# Mutating an antibody Fv against a bacterial ParB-like nuclease family protein

Target, a ParB-like nuclease family protein: MRKQYHLRSSLRGLLAWDVHRLIALTETQALPHVSIPLSSIRELDECFWFQDENSPPTCRAIAEHAKLIAETDLAYPLILSSDGRVMDGMHRVAKALMLGREHITAVQFTADPEPDYIGVPEDKLPY

Starting Fv, numbered sequentially along each chain: VH: EVQLVQSGAEVKKPGSSVKVSCKASGYNATSYPMSWVRQAPGQGLEWMGEIMAVLDTIYYAQKFQGRVTITADESTSTAYMELSSLRSEDTAVYYCARVDPGGGGTLEYWGQGTLVTVSS VL: NFMLTQPHSVSESPGKTVTISCTRSSGSIGSNWVQWYQQRPGSAPTTVIYFFANRPSGVPDRFSGSIDSSSNSASLTISGLKTEDEADYYCQSVDNSAASAVFGGGTKLTVL

Co-folded model of the target and the binder:
């Protein structure tokens, strides 16, 4: 499994959650699987994968994401924060959209876990 | 529907304090930080501070440190901003605004504003 | 600690294009997201751009945002100006060293 982080801005700098820890927490908490409309996923209309000058949407970058979309498994639910943001599964969202689905399976935290790292620049996060 | 409803306008004397309330509805109030922003007549927006209740964390702008107190009551979904030792230059409209952390810290929803007038 | 500097006012005719600048005084403009707010007289501000260039639902596509690392600035561009666009516009970012939100001084847009 490759290392992945969910990232958010804050007044204290970058907040980072280890996605493997998020998966474990959703399983430990036995969060129910829910069906949500793709229209509710704001990240579909945001520059989710291409957020700065160092991450341009080159043809190579698009192809790499397309491969991840093709390889992803819709049987695994998205992980949503308590405010409905995608913490894990954006390639599954993209796959569901490409397949013409209107809904996708998710689990949602009722209270967000604390971040694993606060104020650590993305290029300094452990792998 | 997300709504932020603030307490009514107040007239205060110099040296006193004011406490403005901001009642949130239509969403889970513990999921979002609340910012406080003021605007003096004819002037720009000025950030005062922010409470992130889920992390039990409060931030204050340096200018207001020592005079501003920001609190929240989760049971009533209400945030409060209290400004003490009021001066005439504190005359302003005071706004609460819900922060979208997943949206880059955008102040996504704003209360209607509370006019605080400080005069003798 | 940095400041965001905006022009005090800009004006342009209906149907034309205007650009409002937001220059960061120290550190890179790209280090922290820039948002833009519109404030009509007597009203609370509303978001027109976040994440440098994203439009919230309901904001017309004639509003666009960009950054330019060479001038260390963000820009709000409004094309096809309408009289209803007459408002004050504020940029906003975050200063992590001060743990503070930072607003620009605001720009009054007049549509003549």
């Amino acid at each position: 499994m490759r290392k992945q982080y969910h990232l958010r801005s804050s007044l204290r700098g970058l907040l980072a959650w280890d996605v493997h820890r998020l998966i474990a927490l959703t399983e430990t908490q036995a969060l129910p699987h829910v069906s949500i409309p793709l229209s509710s996923i704001r990240e579909l209309d945001e520059c989710f994968w291409f957020q700065d000058e160092n991450s341009p949407p080159t043809c190579r970058a698009i192809a790499e994401h397309a491969k991840l979309i093709a390889e992803t498994d819709l049987a695994y639910p998205l992980i949503l924060s308590s405010d409905g943001r995608v913490m894990d599964g954006m390639h599954r969202v993209a796959k569901a959209l490409m397949l013409g689905r209107e809904h996708i399976t998710a689990v949602q935290f009722t209270a967000d876990p604390e971040p694993d790292y606060i104020g650590v620049p993305e290029d300094k996060l452990p792998y | 529907e997300v709504q932020l409803v603030q307490s009514g306008a107040e007239v205060k004397k110099p040296g006193s304090s004011v406490k403005v309330s901001c009642k949130a509805s239509g969403y889970n109030a513990t999921s979002y930080p609340m910012s406080w922003v003021r605007q003096a007549p004819g002037q720009g927006l000025e950030w005062m501070g922010e409470i992130m209740a889920v992390l039990d964390t409060i931030y204050y702008a340096q200018k207001f440190q020592g005079r501003v107190t920001i609190t929240a009551d989760e049971s009533t979904s209400t945030a409060y901003m209290e400004l003490s030792s009021l001066r005439s230059e504190d005359t302003a409209v005071y706004y609460c605004a819900r922060v979208d952390p997943g949206g880059g810290g955008t102040l996504e929803y704003w209360g209607q504003g509370t006019l605080v007038t400080v005069s003798s | 600690n940095f400041m965001l500097t905006q022009p005090h006012s800009v004006s342009e005719s209906p149907g034309k294009t205007v650009t409002i600048s937001c220059t960061r005084s120290s550190g890179s403009i790209g280090s922290n997201w820039v948002q833009w707010y519109q404030q009509r007289p007597g009203s609370a501000p509303t978001t027109v751009i976040y994440f440098f260039a994203n439009r919230p639902s309901g904001v017309p596509d004639r509003f666009s945002g960009s950054i330019d690392s060479s001038s260390n600035s963000a820009s709000l561009t409004i094309s096809g100006l309408k009289t209803e666009d007459e408002a004050d516009y504020y940029c906003q970012s975050v200063d992590n060293s001060a743990a503070s939100a930072v607003f620009g001084g605001g720009t009054k847009l007049t549509v003549l």

All structures and outcomes here were computed, and none was confirmed by experiment.

## 1. VH P101T

The binder was changed by P101T in CDR-H3, where VH Pro101 had only grazed Arg8 and Ser9 of the target. What followed was a severe impairment of predicted binding, and the starting Fv remained the parent.

The mutant could not be placed reliably on the target. Such faint original contacts did not explain the loss, although proline restricts the backbone and may have steadied the loop in this particular parent.

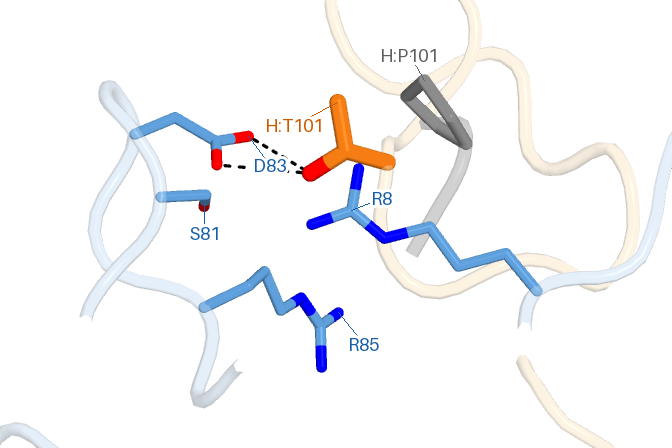
VH P101T is shown with the old side chain in gray, the new one in orange, and target Arg8, Ser81, Asp83 and Arg85 in blue. Throughout, dashed lines are the polar contacts of just the one model drawn; the text follows the consensus of the predictions, so the two can differ.

## 2. VH Y32W

Y32W enlarged VH Tyr32 in CDR-H1, which had rested against target Asp83 and hydrogen-bonded to its backbone. The mutation produced weaker predicted binding and was dropped.

No dependable binding mode emerged. Tryptophan is also aromatic, but its double ring may have been too large for the space beside this target loop.

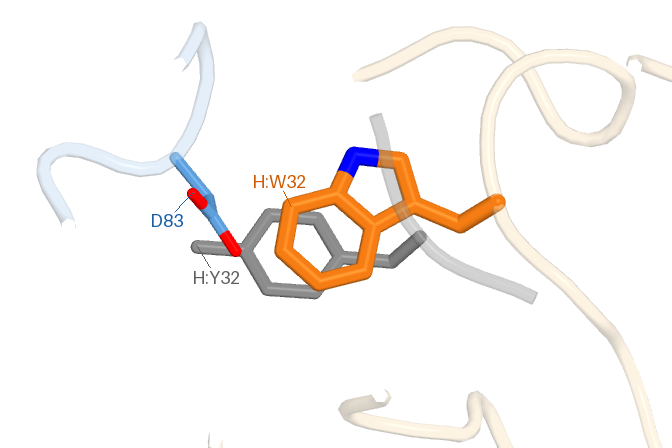
VH Y32W is shown beside target Asp83.

## 3. VL W33P

W33P replaced VL Trp33, a framework residue that had leaned on target Gln51. The predicted outcome for engagement of the target was a large improvement, and this mutant became the parent.

Pro33 sat against target Ser9. Elsewhere, VL Phe51 took up contact with target Gln51, VL Asn54 gained a hydrogen bond to the backbone of target Cys47, and VH Ser31 met target Asp83. Exchanging the bulky indole for a compact, rigid ring probably let the surrounding loops settle more favorably.

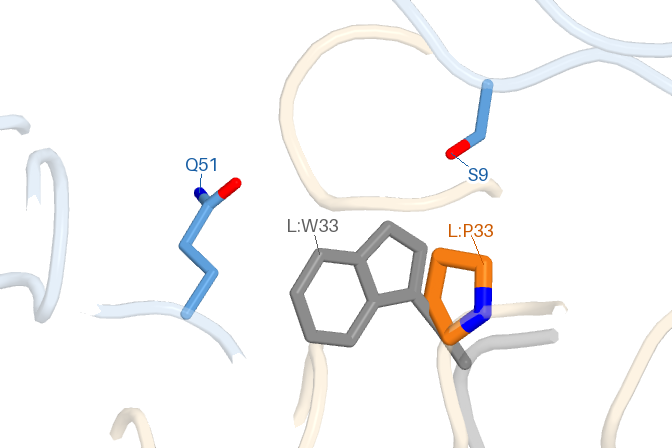
VL W33P is shown with target Ser9 and Gln51.

## 4. VH L55F/VL Y50R

This mutant combined VH L55F in CDR-H2 with VL Y50R in CDR-L2. Leu55 had only brushed target Glu114, whereas Tyr50 had both packed against and hydrogen-bonded to target Glu46. Following the two mutations, the modelled complex showed greatly impaired binding, so neither was kept.

Its geometry was too uncertain to assign contacts. Arginine might seem a natural partner for glutamate, but a flexible charged chain need not reproduce the fit of a tyrosine ring. Either mutation could have caused the loss.

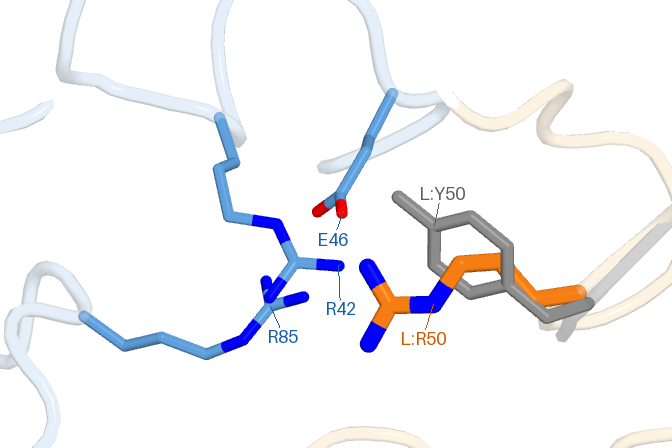
VL Y50R is overlaid on the parent's pose, with target Arg42, Glu46 and Arg85.

## 5. VL A101V

A101V enlarged VL Ala101 in CDR-L3, which had lain just within reach of target Leu11. Incorporating it was predicted to leave affinity about the same, and the parent was retained.

Val101 made the same glancing contact. The position apparently had room for a larger hydrophobic group without pressing it usefully against the target.

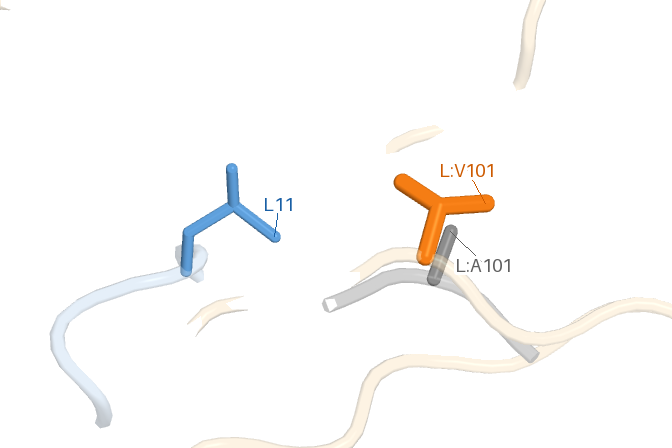
VL A101V is shown near target Leu11.

## 6. VH P101T

The binder, now carrying VL Pro33, was again changed by VH P101T. In this parent, Pro101 had lightly touched target Arg8, Ser9 and Asp83. What followed was enhanced predicted binding, and the mutation was carried forward.

Thr101 hydrogen-bonded to target Arg8, using polar chemistry that proline's side chain lacks. The same mutation had been very damaging in the first mutant, and the two backgrounds differed only at VL position 33. Replacing that tryptophan may have let CDR-H3 sit where threonine could reach a partner, so a mutation's value can depend on the other chain.

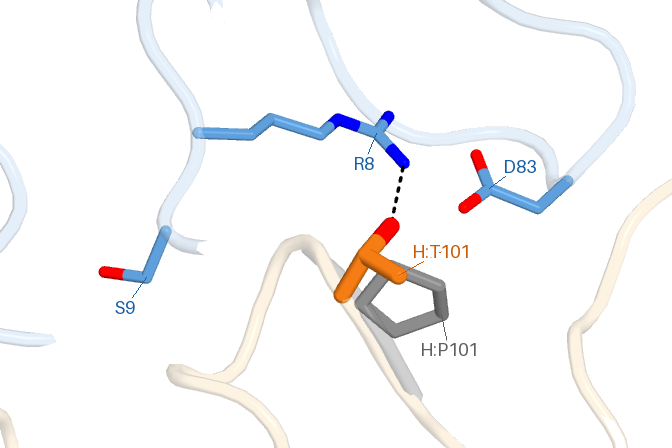
VH P101T is shown with target Arg8, Ser9 and Asp83.

## 7. VH D100G/VL F52L

VH D100G in CDR-H3 was paired with VL F52L in CDR-L2. Asp100 had formed salt bridges with target Arg42 and Arg85, despite the nearby negative charge of target Asp83, while Phe52 had skimmed target Gln51. The pair produced far weaker predicted binding and was discarded.

No trustworthy pose was obtained. Glycine removed the carboxylate that had paired with the arginines and may also have loosened the loop. That made D100G the likelier cause, although it was not tested alone.

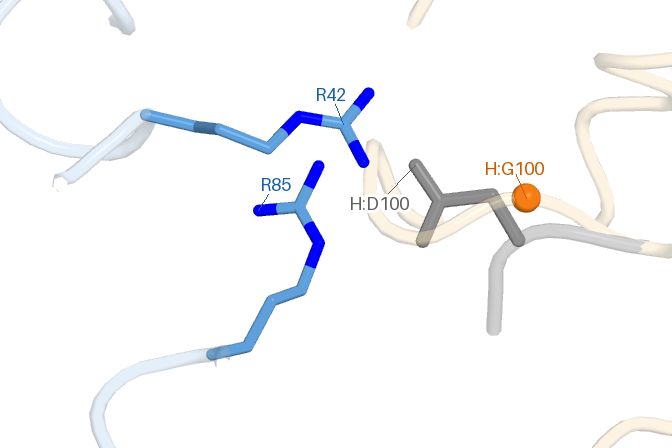
VH D100G is overlaid on the parent's pose, with target Arg42 and Arg85.

## 8. VL N54E

N54E placed an acid in CDR-L2, where VL Asn54 had lain against target Glu46 and hydrogen-bonded to the backbone of target Cys47. The predicted outcome for engagement was a large loss, and the parent stood.

The mutant's position on the target was uncertain. Glutamate is longer than asparagine and its charged side chain cannot donate a hydrogen bond, so it probably fitted this backbone site poorly. Repulsion from target Asp45 and Glu46 may have added to the cost.

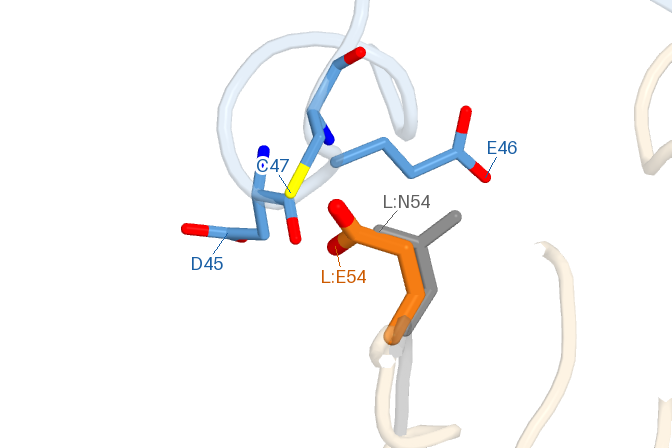
VL N54E is overlaid on the parent's pose, with target Asp45, Glu46 and Cys47.

## 9. VH E108W

E108W replaced VH Glu108 in CDR-H3, which had made a salt bridge with target Arg42. Following this mutation, the complex showed much poorer predicted binding, so glutamate stayed.

Trp108 found no consistent partner on the target. The Fv shifted, and VH Ser31 lost its contacts with target Ser82 and Asp83. Removing a charge pair while adding bulk probably disturbed how the heavy chain was seated.

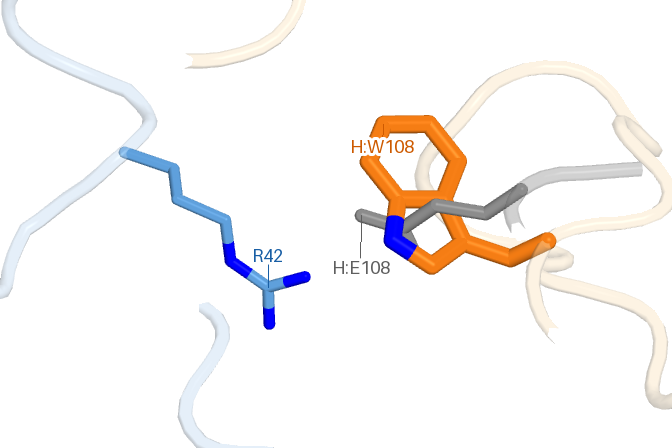
VH E108W is shown with target Arg42.

## 10. VL P33T

P33T exchanged VL Pro33, which had nestled against target Ser9, for a small polar residue. Incorporating it was predicted to reduce affinity, and proline was retained.

Thr33 scarcely reached Ser9, and the heavy-chain contacts rearranged. VH Ser31 let go of target Ser82 and Asp83, VH Tyr32 gained a hydrogen bond to Asp83, and VH Leu55 met target Pro115 and Ile118. These additions did not compensate, suggesting that proline's shape or rigidity mattered as well as its small size.

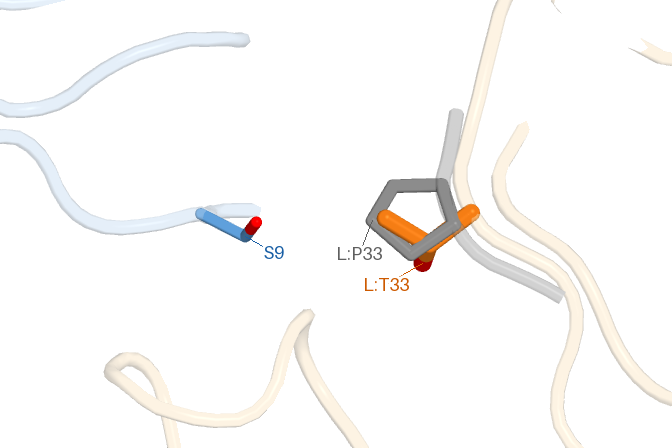
VL P33T is shown beside target Ser9.

## 11. VL F52N/A53R

The binder was changed by F52N/A53R in CDR-L2. VL Phe52 had made only marginal contact with target Gln51, and VL Ala53 had no lasting contact with the target. What followed was an enhancement of predicted binding, and the double mutant became the parent.

Asn52 remained at the fringe of Gln51, whereas Arg53 lay against target Cys47 and hydrogen-bonded to the backbone of target Phe50. The long side chain plausibly helped by spanning a gap that alanine could not, but the contributions of the two mutations were not separated.

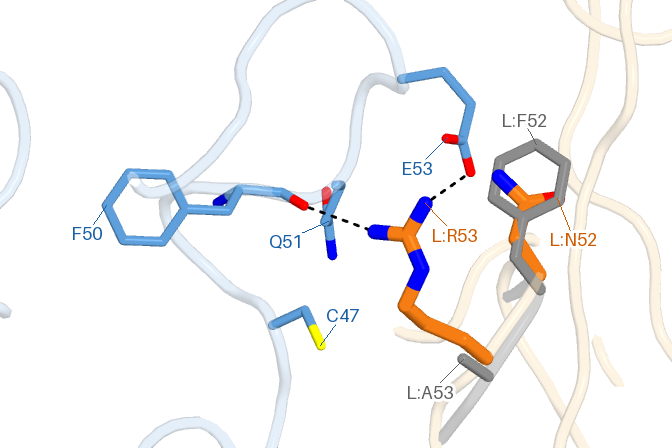
VL F52N/A53R is shown with target Cys47, Phe50, Gln51 and Glu53.

## 12. VL N54K

N54K put a positive charge in place of VL Asn54, which had still contacted target Glu46 and hydrogen-bonded to the backbone of target Cys47. It produced much weaker predicted binding and was not kept.

Lys54 only grazed target Cys47 and Gln51. VL Pro33, Tyr50 and Phe51 lost their packing against target Ser9, Glu46 and Gln51, respectively, although VH Thr101 gained contacts with target Arg8 and Ser9. Since both glutamate and lysine fared badly, the site probably depended on asparagine's short, neutral amide.

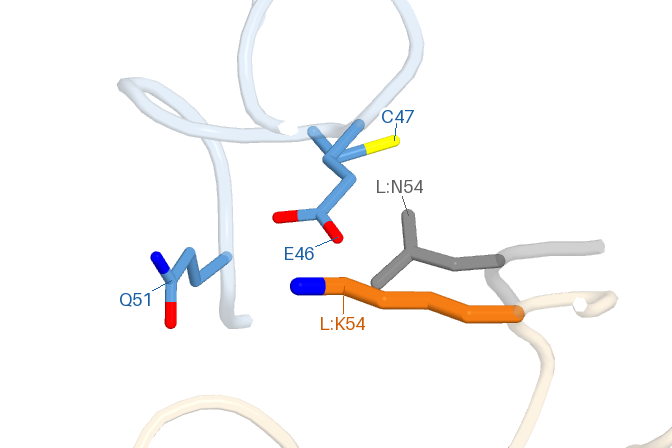
VL N54K is shown with target Glu46, Cys47 and Gln51.

## 13. VH G103L

G103L added a side chain to VH Gly103 in CDR-H3, which had been in faint contact with target Arg85. The predicted outcome for engagement was a heavy loss, leaving the parent unchanged.

Leu103 pressed against target Arg42. VH Tyr32 and Thr101 gained contacts, while VH Ser31 lost its packing against target Ser82 and Asp83. These exchanges did not readily explain so large an effect. Leucine may have crowded the charged patch, or the loop may have needed glycine's backbone freedom.

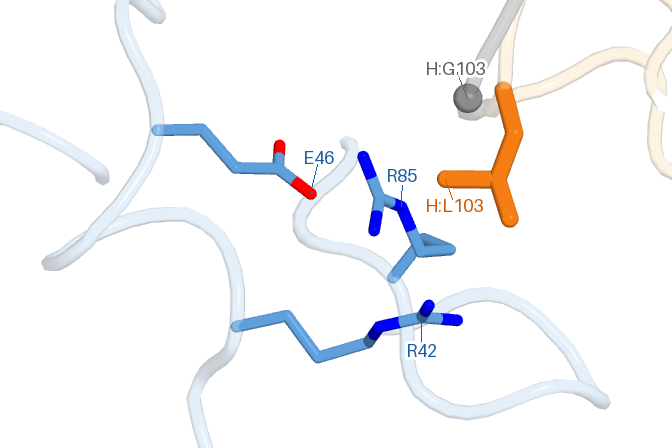
VH G103L is shown with target Arg42, Glu46 and Arg85.

## 14. VL R53K

R53K substituted another basic residue for VL Arg53, which had rested on target Cys47 and hydrogen-bonded to the backbone of target Phe50. Following the swap, the modelled complex showed essentially unchanged binding, and arginine stayed.

Lys53 preserved both interactions and also lay against target Gln51. A long, positively charged hydrogen-bond donor seemed sufficient, with no special need for arginine's guanidinium group.

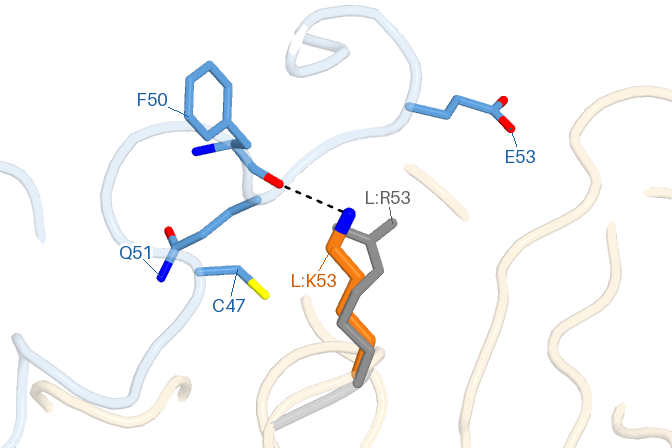
VL R53K is shown with target Cys47, Phe50, Gln51 and Glu53.

## 15. VH Y32F

Y32F removed the hydroxyl from VH Tyr32, which had packed against target Asp83 and hydrogen-bonded to its backbone. Incorporating it was not predicted to alter affinity appreciably, so the parent was retained.

Phe32 lacked the hydrogen bond but covered target Ser82 and Asp83, which VH Ser31 released. VH Leu55 met target Glu114, while VH Thr101 added packing against target Arg8 and a main-chain hydrogen bond with target Ser9. Taken with Y32W, this suggested that ring size mattered more than the hydroxyl.

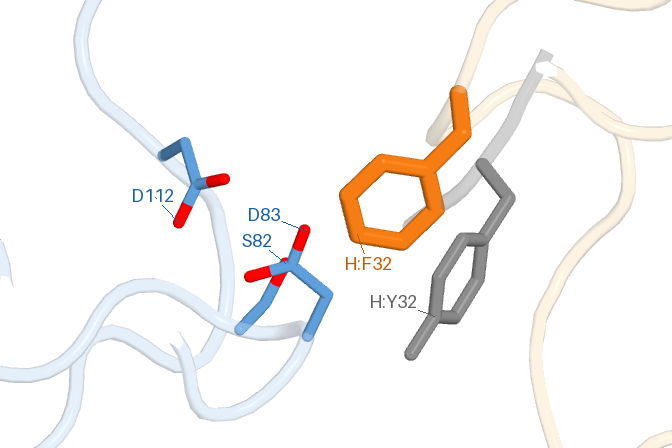
VH Y32F is shown with target Ser82, Asp83 and Asp112.

## The best design and what the predictions favored

Mutant 11 was the best design overall. It carried VH P101T and VL W33P/F52N/A53R, had a confidently modelled interface, and was predicted to bind far better than the starting Fv.

Final Fv: VH: EVQLVQSGAEVKKPGSSVKVSCKASGYNATSYPMSWVRQAPGQGLEWMGEIMAVLDTIYYAQKFQGRVTITADESTSTAYMELSSLRSEDTAVYYCARVDTGGGGTLEYWGQGTLVTVSS VL: NFMLTQPHSVSESPGKTVTISCTRSSGSIGSNPVQWYQQRPGSAPTTVIYFNRNRPSGVPDRFSGSIDSSSNSASLTISGLKTEDEADYYCQSVDNSAASAVFGGGTKLTVL

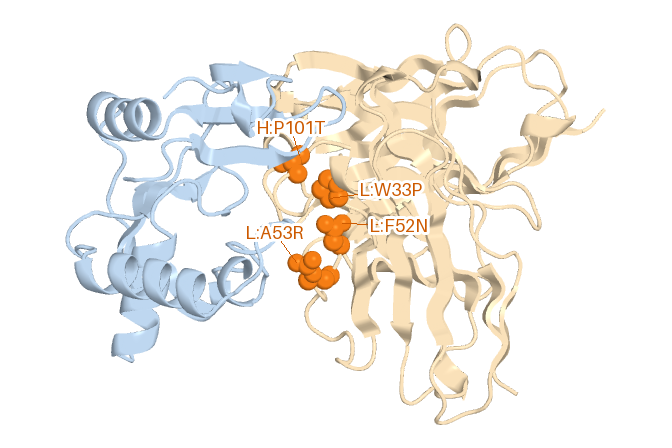
The final complex is shown with the target in pale blue, the binder in pale orange, and side chains that differ from the start as orange spheres.

In VH, the predictions favored acidic residues at positions 100 and 108, facing the basic patch formed by target Arg42 and Arg85, with glycine at 103. Position 32 suited a single aromatic ring against target Asp83. Threonine at 101 supplied a hydrogen bond to target Arg8, but helped only once VL Trp33 had become proline.

In VL, they favored proline at 33 against target Ser9, arginine or lysine at 53 reaching the backbone of target Phe50, and asparagine at 54 for the backbone of target Cys47. The best design also kept VL Tyr50 on target Glu46. It surrounded target Leu11 with VH Trp47, Glu50 and Tyr59 and VL Val94 and Asn96, though no mutant tested those residues.

The predictions argued against tryptophan at VH 32, VH 108 or VL 33, leucine at VH 103, and either charge at VL 54. Overall, this mostly loop-built site appeared to want its arginines paired with acids and its exposed backbone met by hydrogen-bonding side chains of suitable length, while extra hydrophobic bulk brought no predicted gain.